# A nanobody against a Cryobacterium NTP pyrophosphohydrolase

An arginine projecting from a helix marked the binding site on NTP pyrophosphohydrolase from Cryobacterium, and phenylalanines of the starting nanobody's framework lay against it. Nearby were a hydrophobic patch and several charged side chains. All structures and effects on binding described here came from computation, not experiment.

Target sequence: MTAVTASDLRGRTHITSRALTRLIRVLSAEALTVSADQVTVGLTDAAGRLAVHVRAPIGITSLSATRSWPDPHSDGTVLQRTERARQHIRLETGRLTGTDVAHVIVQVSGATINPEGRRLL

Starting nanobody: QVQLQESGGGLVQAGGSLRLSCTASGRTSSIVLMGWFRQAPGKEREFVATVLWSGRVTDYADSVKGRFTISRDNAKNTVYLQMNSLKPEDTAVYYCAALVPVRGPGPELYEYWGQGTQVTVSS

The two are predicted to dock like this:
Amino acid sequence: MTAVTASDLRGRTHITSRALTRLIRVLSAEALTVSADQVTVGLTDAAGRLAVHVRAPIGITSLSATRSWPDPHSDGTVLQRTERARQHIRLETGRLTGTDVAHVIVQVSGATINPEGRRLL
Amino acid sequence: QVQLQESGGGLVQAGGSLRLSCTASGRTSSIVLMGWFRQAPGKEREFVATVLWSGRVTDYADSVKGRFTISRDNAKNTVYLQMNSLKPEDTAVYYCAALVPVRGPGPELYEYWGQGTQVTVSS
Repeated sequence: MTAVTASDLRGRTHITSRALTRLIRVLSAEALTVSADQVTVGLTDAAGRLAVHVRAPIGITSLSATRSWPDPHSDGTVLQRTERARQHIRLETGRLTGTDVAHVIVQVSGATINPEGRRLL
Repeated sequence: QVQLQESGGGLVQAGGSLRLSCTASGRTSSIVLMGWFRQAPGKEREFVATVLWSGRVTDYADSVKGRFTISRDNAKNTVYLQMNSLKPEDTAVYYCAALVPVRGPGPELYEYWGQGTQVTVSS
């Protein structure tokens, strides 16, 4: 069986799937306010286009940040934050690679609380 | 359009520490990621550490977690790799890399590379 590699289909780019994975992993970690080691990224070829799957928890407000905010909706809901992350990943990946991304899926696996404020009372 | 200049390699005893530096020049505002890779003789180049250029999120290969730290100095356009608790297995040529869009009819993504700096960890 002859498999066509992603590099053959993207003759205008020299990027490897490893470079894309590193980019998407750190972009996702930033956007979801989690550490990069909590992020799983999968890349597949969808008919010559890039399909992206991101699985990670989402970071939620620390006790310090919660006490500082008079409006808990100023940064948006978890769903809104997840949608912004999905759009950011799609936009940046398309800009950097010059190709249409077939889709980006962001699977939020749970929540991670940033607990530093309680420890330091 | 991005040039990377590495420094800080050398010979160090096992258990010791070393700090690598990589200074970026040129169109540094286009950099998305900077990071470090290494290649030991007879082995494939492997990922070591990376940092998001516009933020502070980092990532590390499992083999160096807890021992190596990547950091940025925005004022100097420089990334550092602090390497602690060095082992003979860390002996390699260390390369700085930057992930940057490239000018052209459509955006093409390239990794820019430094010349490499030798790190040798003696037992």

Residues are numbered sequentially along each chain, not by an antibody scheme. Every substitution was in the binder, and each mutant was built on the running best and compared with it.

## CDR2 and the neighboring loops

The first mutant combined V to H at position 57 with P to Q at position 107. In CDR2, V57 had rested on target V26, A29 and E30, while P107 in CDR3 lay against target G98. The pair was predicted to destabilize the complex greatly, and no reliable binding arrangement emerged. A polar ring may have fitted poorly where valine sat, although neither substitution was tested alone.

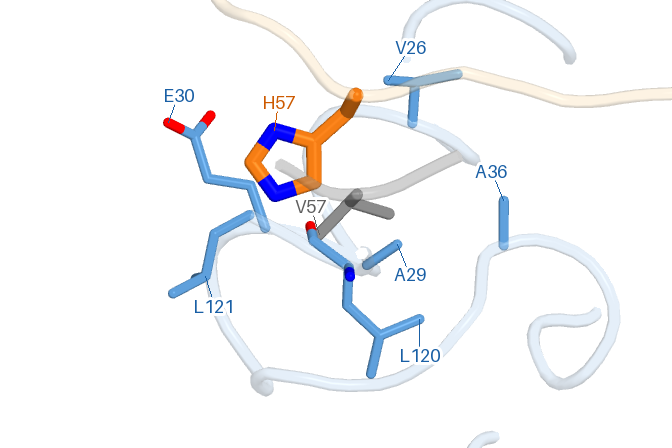
V to H at position 57 near target V26, A29 and E30, with the old side chain gray, the new one orange and target residues blue. Dashes in these pictures mark polar contacts in a single prediction; some don't hold up in repeat predictions, and the text doesn't count them.

L to V at position 33 came with D to S at position 59. L33 in CDR1 had covered target L23 and V26, and D59 had touched target A36 and formed a salt bridge with target R25. Strong destabilization was predicted. The binder could not be placed with confidence, perhaps because of the shorter hydrophobic side chain, the missing negative charge, or both.

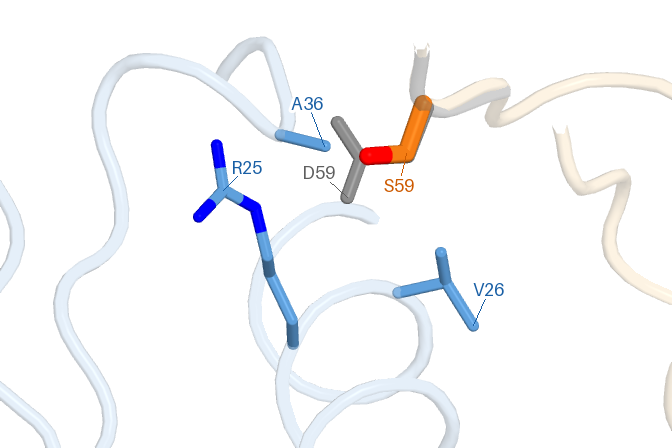
D to S at position 59 beside target R25, V26 and A36, with the mutant laid onto the earlier pose.

G to S at position 55 altered a CDR2 residue that had only grazed target E30. This substitution was predicted to stabilize the complex, and the mutant became the running best. The serine lay against E30 and hydrogen-bonded to it, probably giving the carboxylate a partner that glycine lacked. Farther away, binder L109 and E111 gained backbone hydrogen bonds with target I15 and T13, respectively.

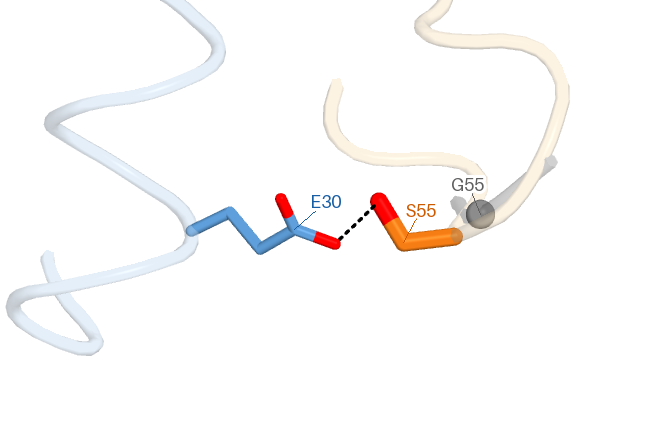
G to S at position 55 beside target E30, with the old binder laid onto the new pose.

## CDR3 along the target loops

The next mutant carried T to S at position 58 and Y to I at position 110. T58 had brushed target A36, whereas Y110 had stretched across target R12, T13 and H14. Together they were predicted to destabilize the complex. S58 remained peripheral, I110 scarcely reached R12, and the binder shifted, losing the backbone bond from its L109 to target I15. Removal of the broad aromatic surface was a plausible but unisolated cause.

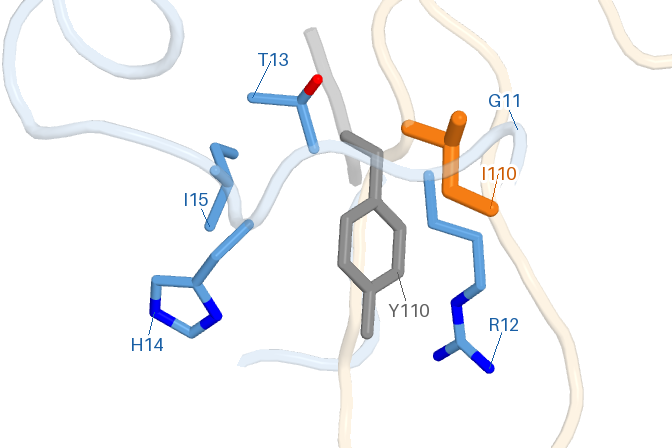
Y to I at position 110 beside target R12, T13 and H14.

P to R at position 101 was paired with P to T at position 107. In the running best, P101 had no persistent contact and P107 sat on target G98. The prediction was a more stable complex, so both substitutions were carried forward. T107 kept the G98 contact, and R101 rested on target L96 despite the nearby positive charge of target R95. Binder E108 gained a salt bridge with target R12, and binder V32 and L99 reached target L23 and A19, although binder L109 lost some contacts. Replacing the prolines may have let CDR3 settle differently.

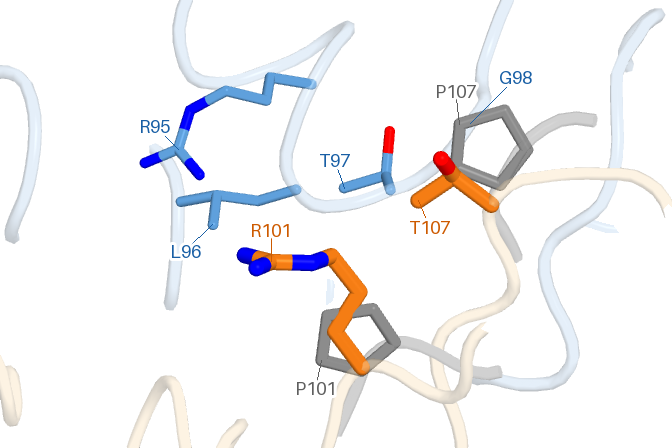
P to R at position 101 and P to T at position 107 near target R95, L96, T97 and G98.

## CDR2 on the target helix

L to A at position 52 was introduced with P to L at position 105. L52 had nestled against target V26 and L27, while P105 made only glancing contact with target R12. This mutant was predicted to be far less stable in complex and gave no dependable pose. Alanine was probably too short to cover the hydrophobic helix face, though position 105 may also have contributed.

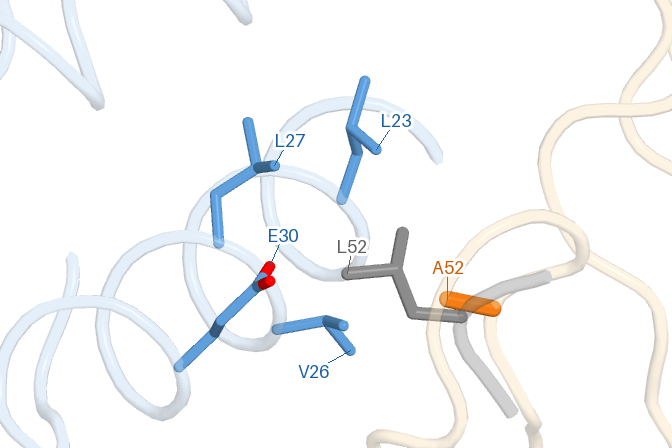
L to A at position 52 among target L23, V26, L27 and E30.

Another mutant combined L to S at position 52 with V to R at position 57. Both original residues had touched target V26, with L52 also reaching target L27 and V57 target E30. These substitutions were predicted to destabilize the complex severely, and the binding geometry was again uncertain. The mutants at position 52 were consistent with a need for nonpolar bulk there, but each carried a second change.

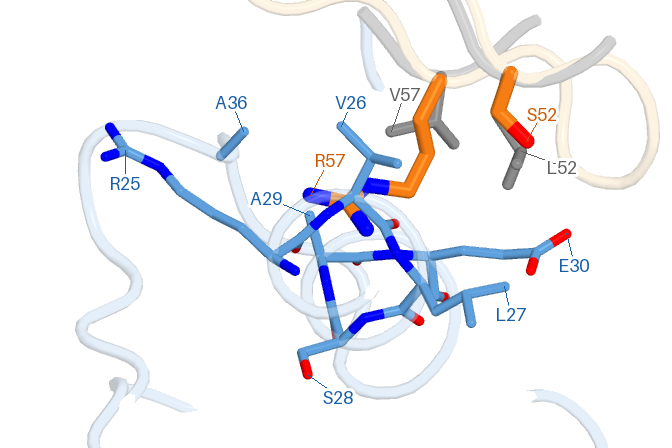
L to S at position 52 and V to R at position 57 near target V26, L27 and E30, with the mutant laid onto the earlier pose.

## CDR3 beside target R12 and H14

E to D at position 108 shortened a side chain that had lain against target R12 and H14 and formed a salt bridge with R12. The change was predicted to destabilize the complex. Aspartate preserved the salt bridge but not the packing, and binder R101 left target L96. Keeping the charge was apparently insufficient.

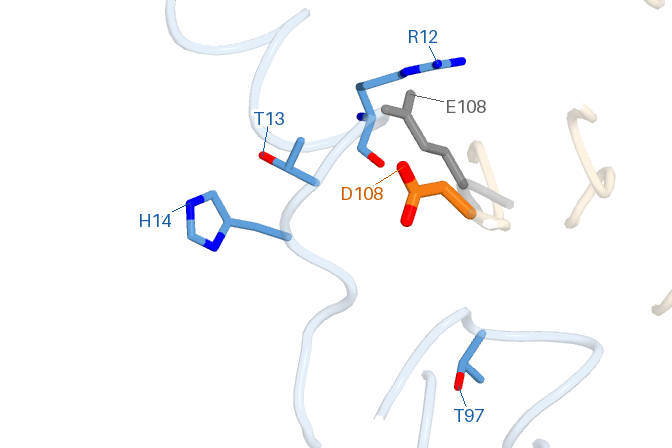
E to D at position 108 near target R12, T13, H14 and T97.

E to Y at position 108 replaced the same partner of target R12 and H14 with an aromatic residue. A large loss of stability was predicted. Tyrosine retained only the H14 contact, and the backbone hydrogen bond between binder L109 and target H14 disappeared. The bulky ring may have disturbed the pairing of the adjacent backbones.

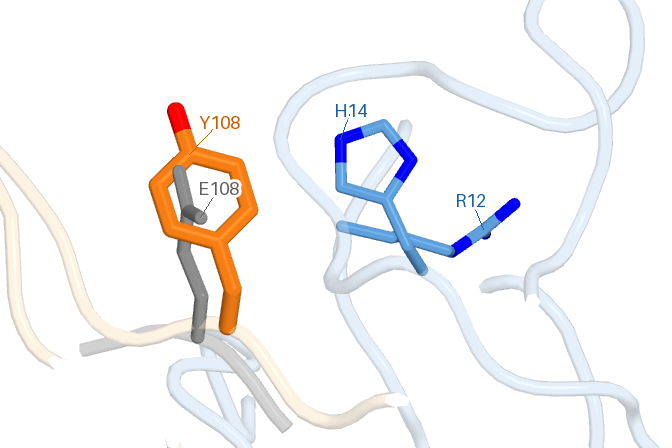
E to Y at position 108 beside target R12 and H14.

## The hydrophobic patch and its polar borders

V to I at position 32 accompanied T to M at position 58. V32 in CDR1 had contacted target L23 and L96, and T58 had skimmed target A36. The combination was predicted to destabilize the complex strongly. Both new residues kept their predecessors' partners, so the local contacts offered little explanation. Elsewhere, binder L52 lost target L27 and CDR3 contacts rearranged, possibly in response to the added bulk.

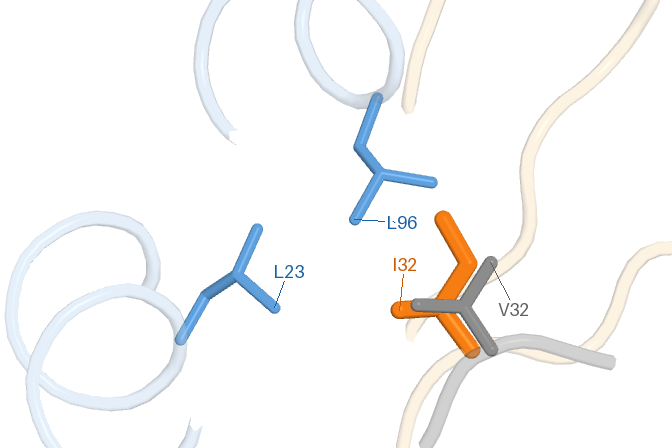
V to I at position 32 beside target L23 and L96.

P to I at position 105 was tested with Y to R at position 110. P105 had hardly reached target R12, while Y110 lay on target H14 and hydrogen-bonded to it. The predicted complex was much less stable. Neither new residue held a contact, the binder moved, and its L109 lost the backbone bond to H14. As in the earlier mutant at position 110, losing tyrosine coincided with a shifted pose, suggesting that it helped to position CDR3.

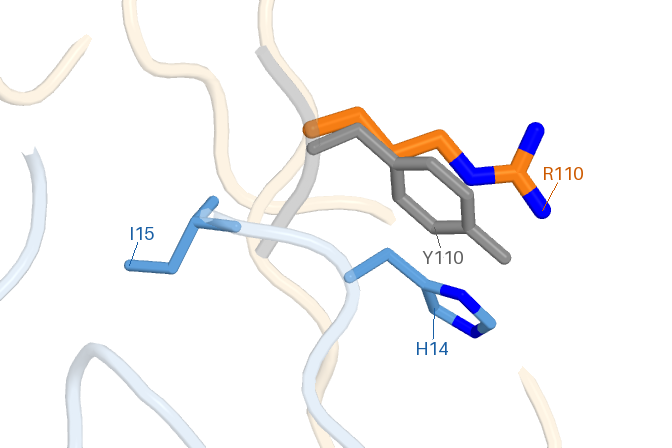
Y to R at position 110 near target H14 and I15.

S to G at position 55 was combined with E to R at position 111. S55 had hydrogen-bonded to target E30, and E111 had loosely bordered target H14, I15, T16 and A19. This pair was predicted to destabilize the complex greatly. The E30 bond vanished, R111 found no lasting partner, and the pose shifted, separating binder F37 from target R22. The missing hydroxyl could have been responsible, as could repulsion between the new arginine and R22.

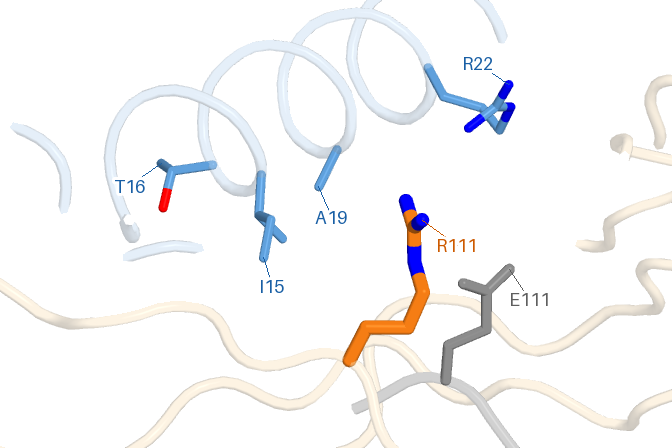
E to R at position 111 near target I15, T16, A19 and R22.

V to L at position 32 changed only the valine that touched target L23 and L96. Destabilization was predicted. Leucine kept L96 but lost L23, and binder R101 came away from L96. Together with the isoleucine mutant, this suggested that the space suited valine better than a larger hydrophobic residue.

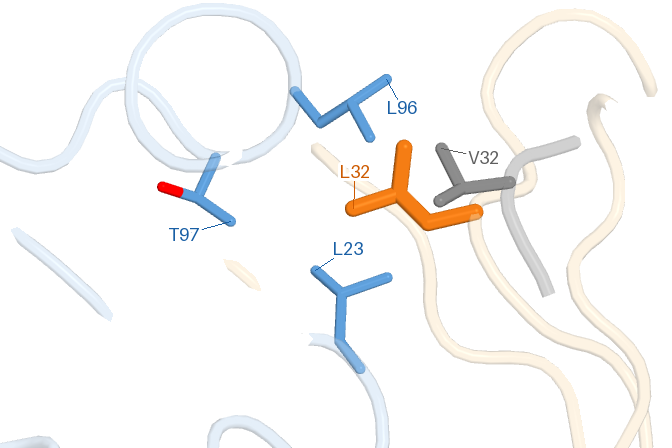
V to L at position 32 near target L23, L96 and T97.

## CDR3 and the rim of the interface

E to S at position 108 removed the carboxylate from the residue that touched target H14 and paired with target R12. Predicted stability was essentially unchanged, and the running best kept its glutamate. Serine made only faint contact with either residue, so the salt bridge and packing both appeared dispensable. Aspartate and tyrosine may instead have been penalized for disrupting contacts elsewhere, which serine left intact.

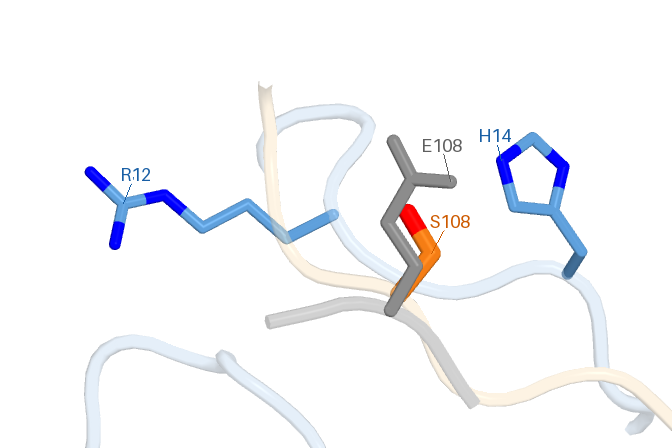
E to S at position 108 beside target R12 and H14.

R to G at position 56 and G to A at position 106 affected CDR2 and CDR3 residues with no sustained target contact. They were predicted to stabilize the complex, and both entered the running best. Neither new residue engaged the target. Binder L99 gained target I15, while binder S55 lost its packing against target E30 but kept the hydrogen bond. These contacts did not clearly explain the gain, which may have reflected altered loop conformations.

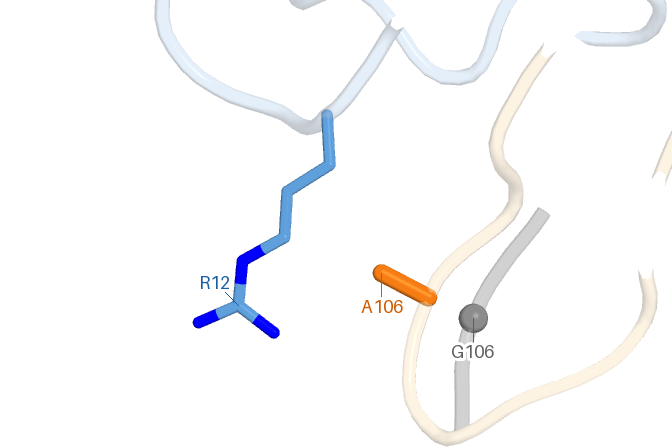
G to A at position 106 with target R12.

R to P at position 101 restored the starting residue where arginine had rested on target L96, close to target R95. The reversal was predicted to destabilize the complex. Proline only brushed L96, and binder L109 lost its backbone bond with target H14. This single substitution supported a contribution from R101 itself, probably through its long side chain or less constrained backbone.

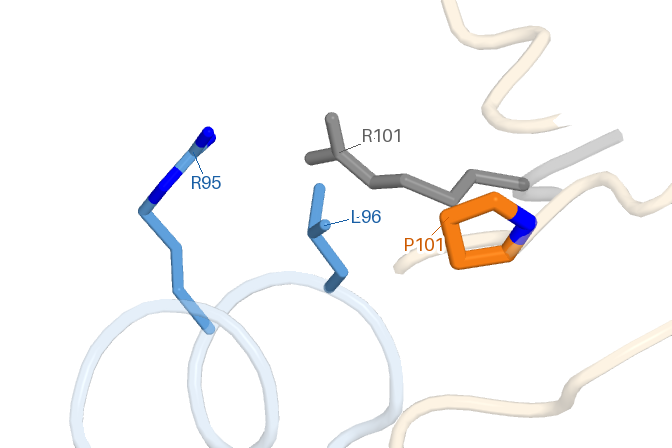
R to P at position 101 beside target R95 and L96.

## The interface as a whole

The best design carried G to S at position 55, R to G at position 56, P to R at position 101, G to A at position 106 and P to T at position 107. Together these were predicted to stabilize the complex greatly relative to the start, and the interface was modelled with confidence.

Final nanobody: QVQLQESGGGLVQAGGSLRLSCTASGRTSSIVLMGWFRQAPGKEREFVATVLWSSGVTDYADSVKGRFTISRDNAKNTVYLQMNSLKPEDTAVYYCAALVRVRGPATELYEYWGQGTQVTVSS

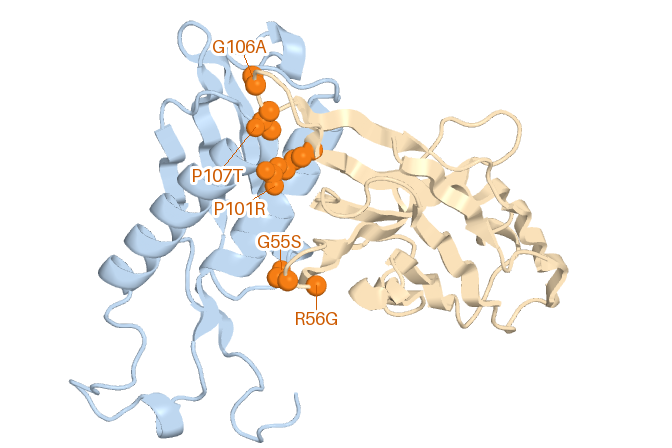
The final complex, with the target pale blue, the binder pale orange and side chains that differ from the start as orange spheres.

The predictions favored a binder that covered target L23, V26, L27 and L96 with aliphatic side chains at V32, L33, L52 and V57, supplemented by a long side chain at R101. Binder F37 and F47 lay against target R22, with E111 supplying a complementary charge. Around this core, the favored design placed a small hydrogen-bond donor at position 55 for target E30, an acid at position 59 for target R25, and K65 opposite target D37. In CDR3, the L109 backbone and aromatic Y110 held target H14.

The predictions disfavored leucine at binder position 32, proline at 101, and aspartate or tyrosine at 108, where serine was tolerated. With less certainty, because the evidence came from paired substitutions, they also argued against shrinking residues 33 or 52, placing large polar residues at 57, and giving up D59, Y110 or E111.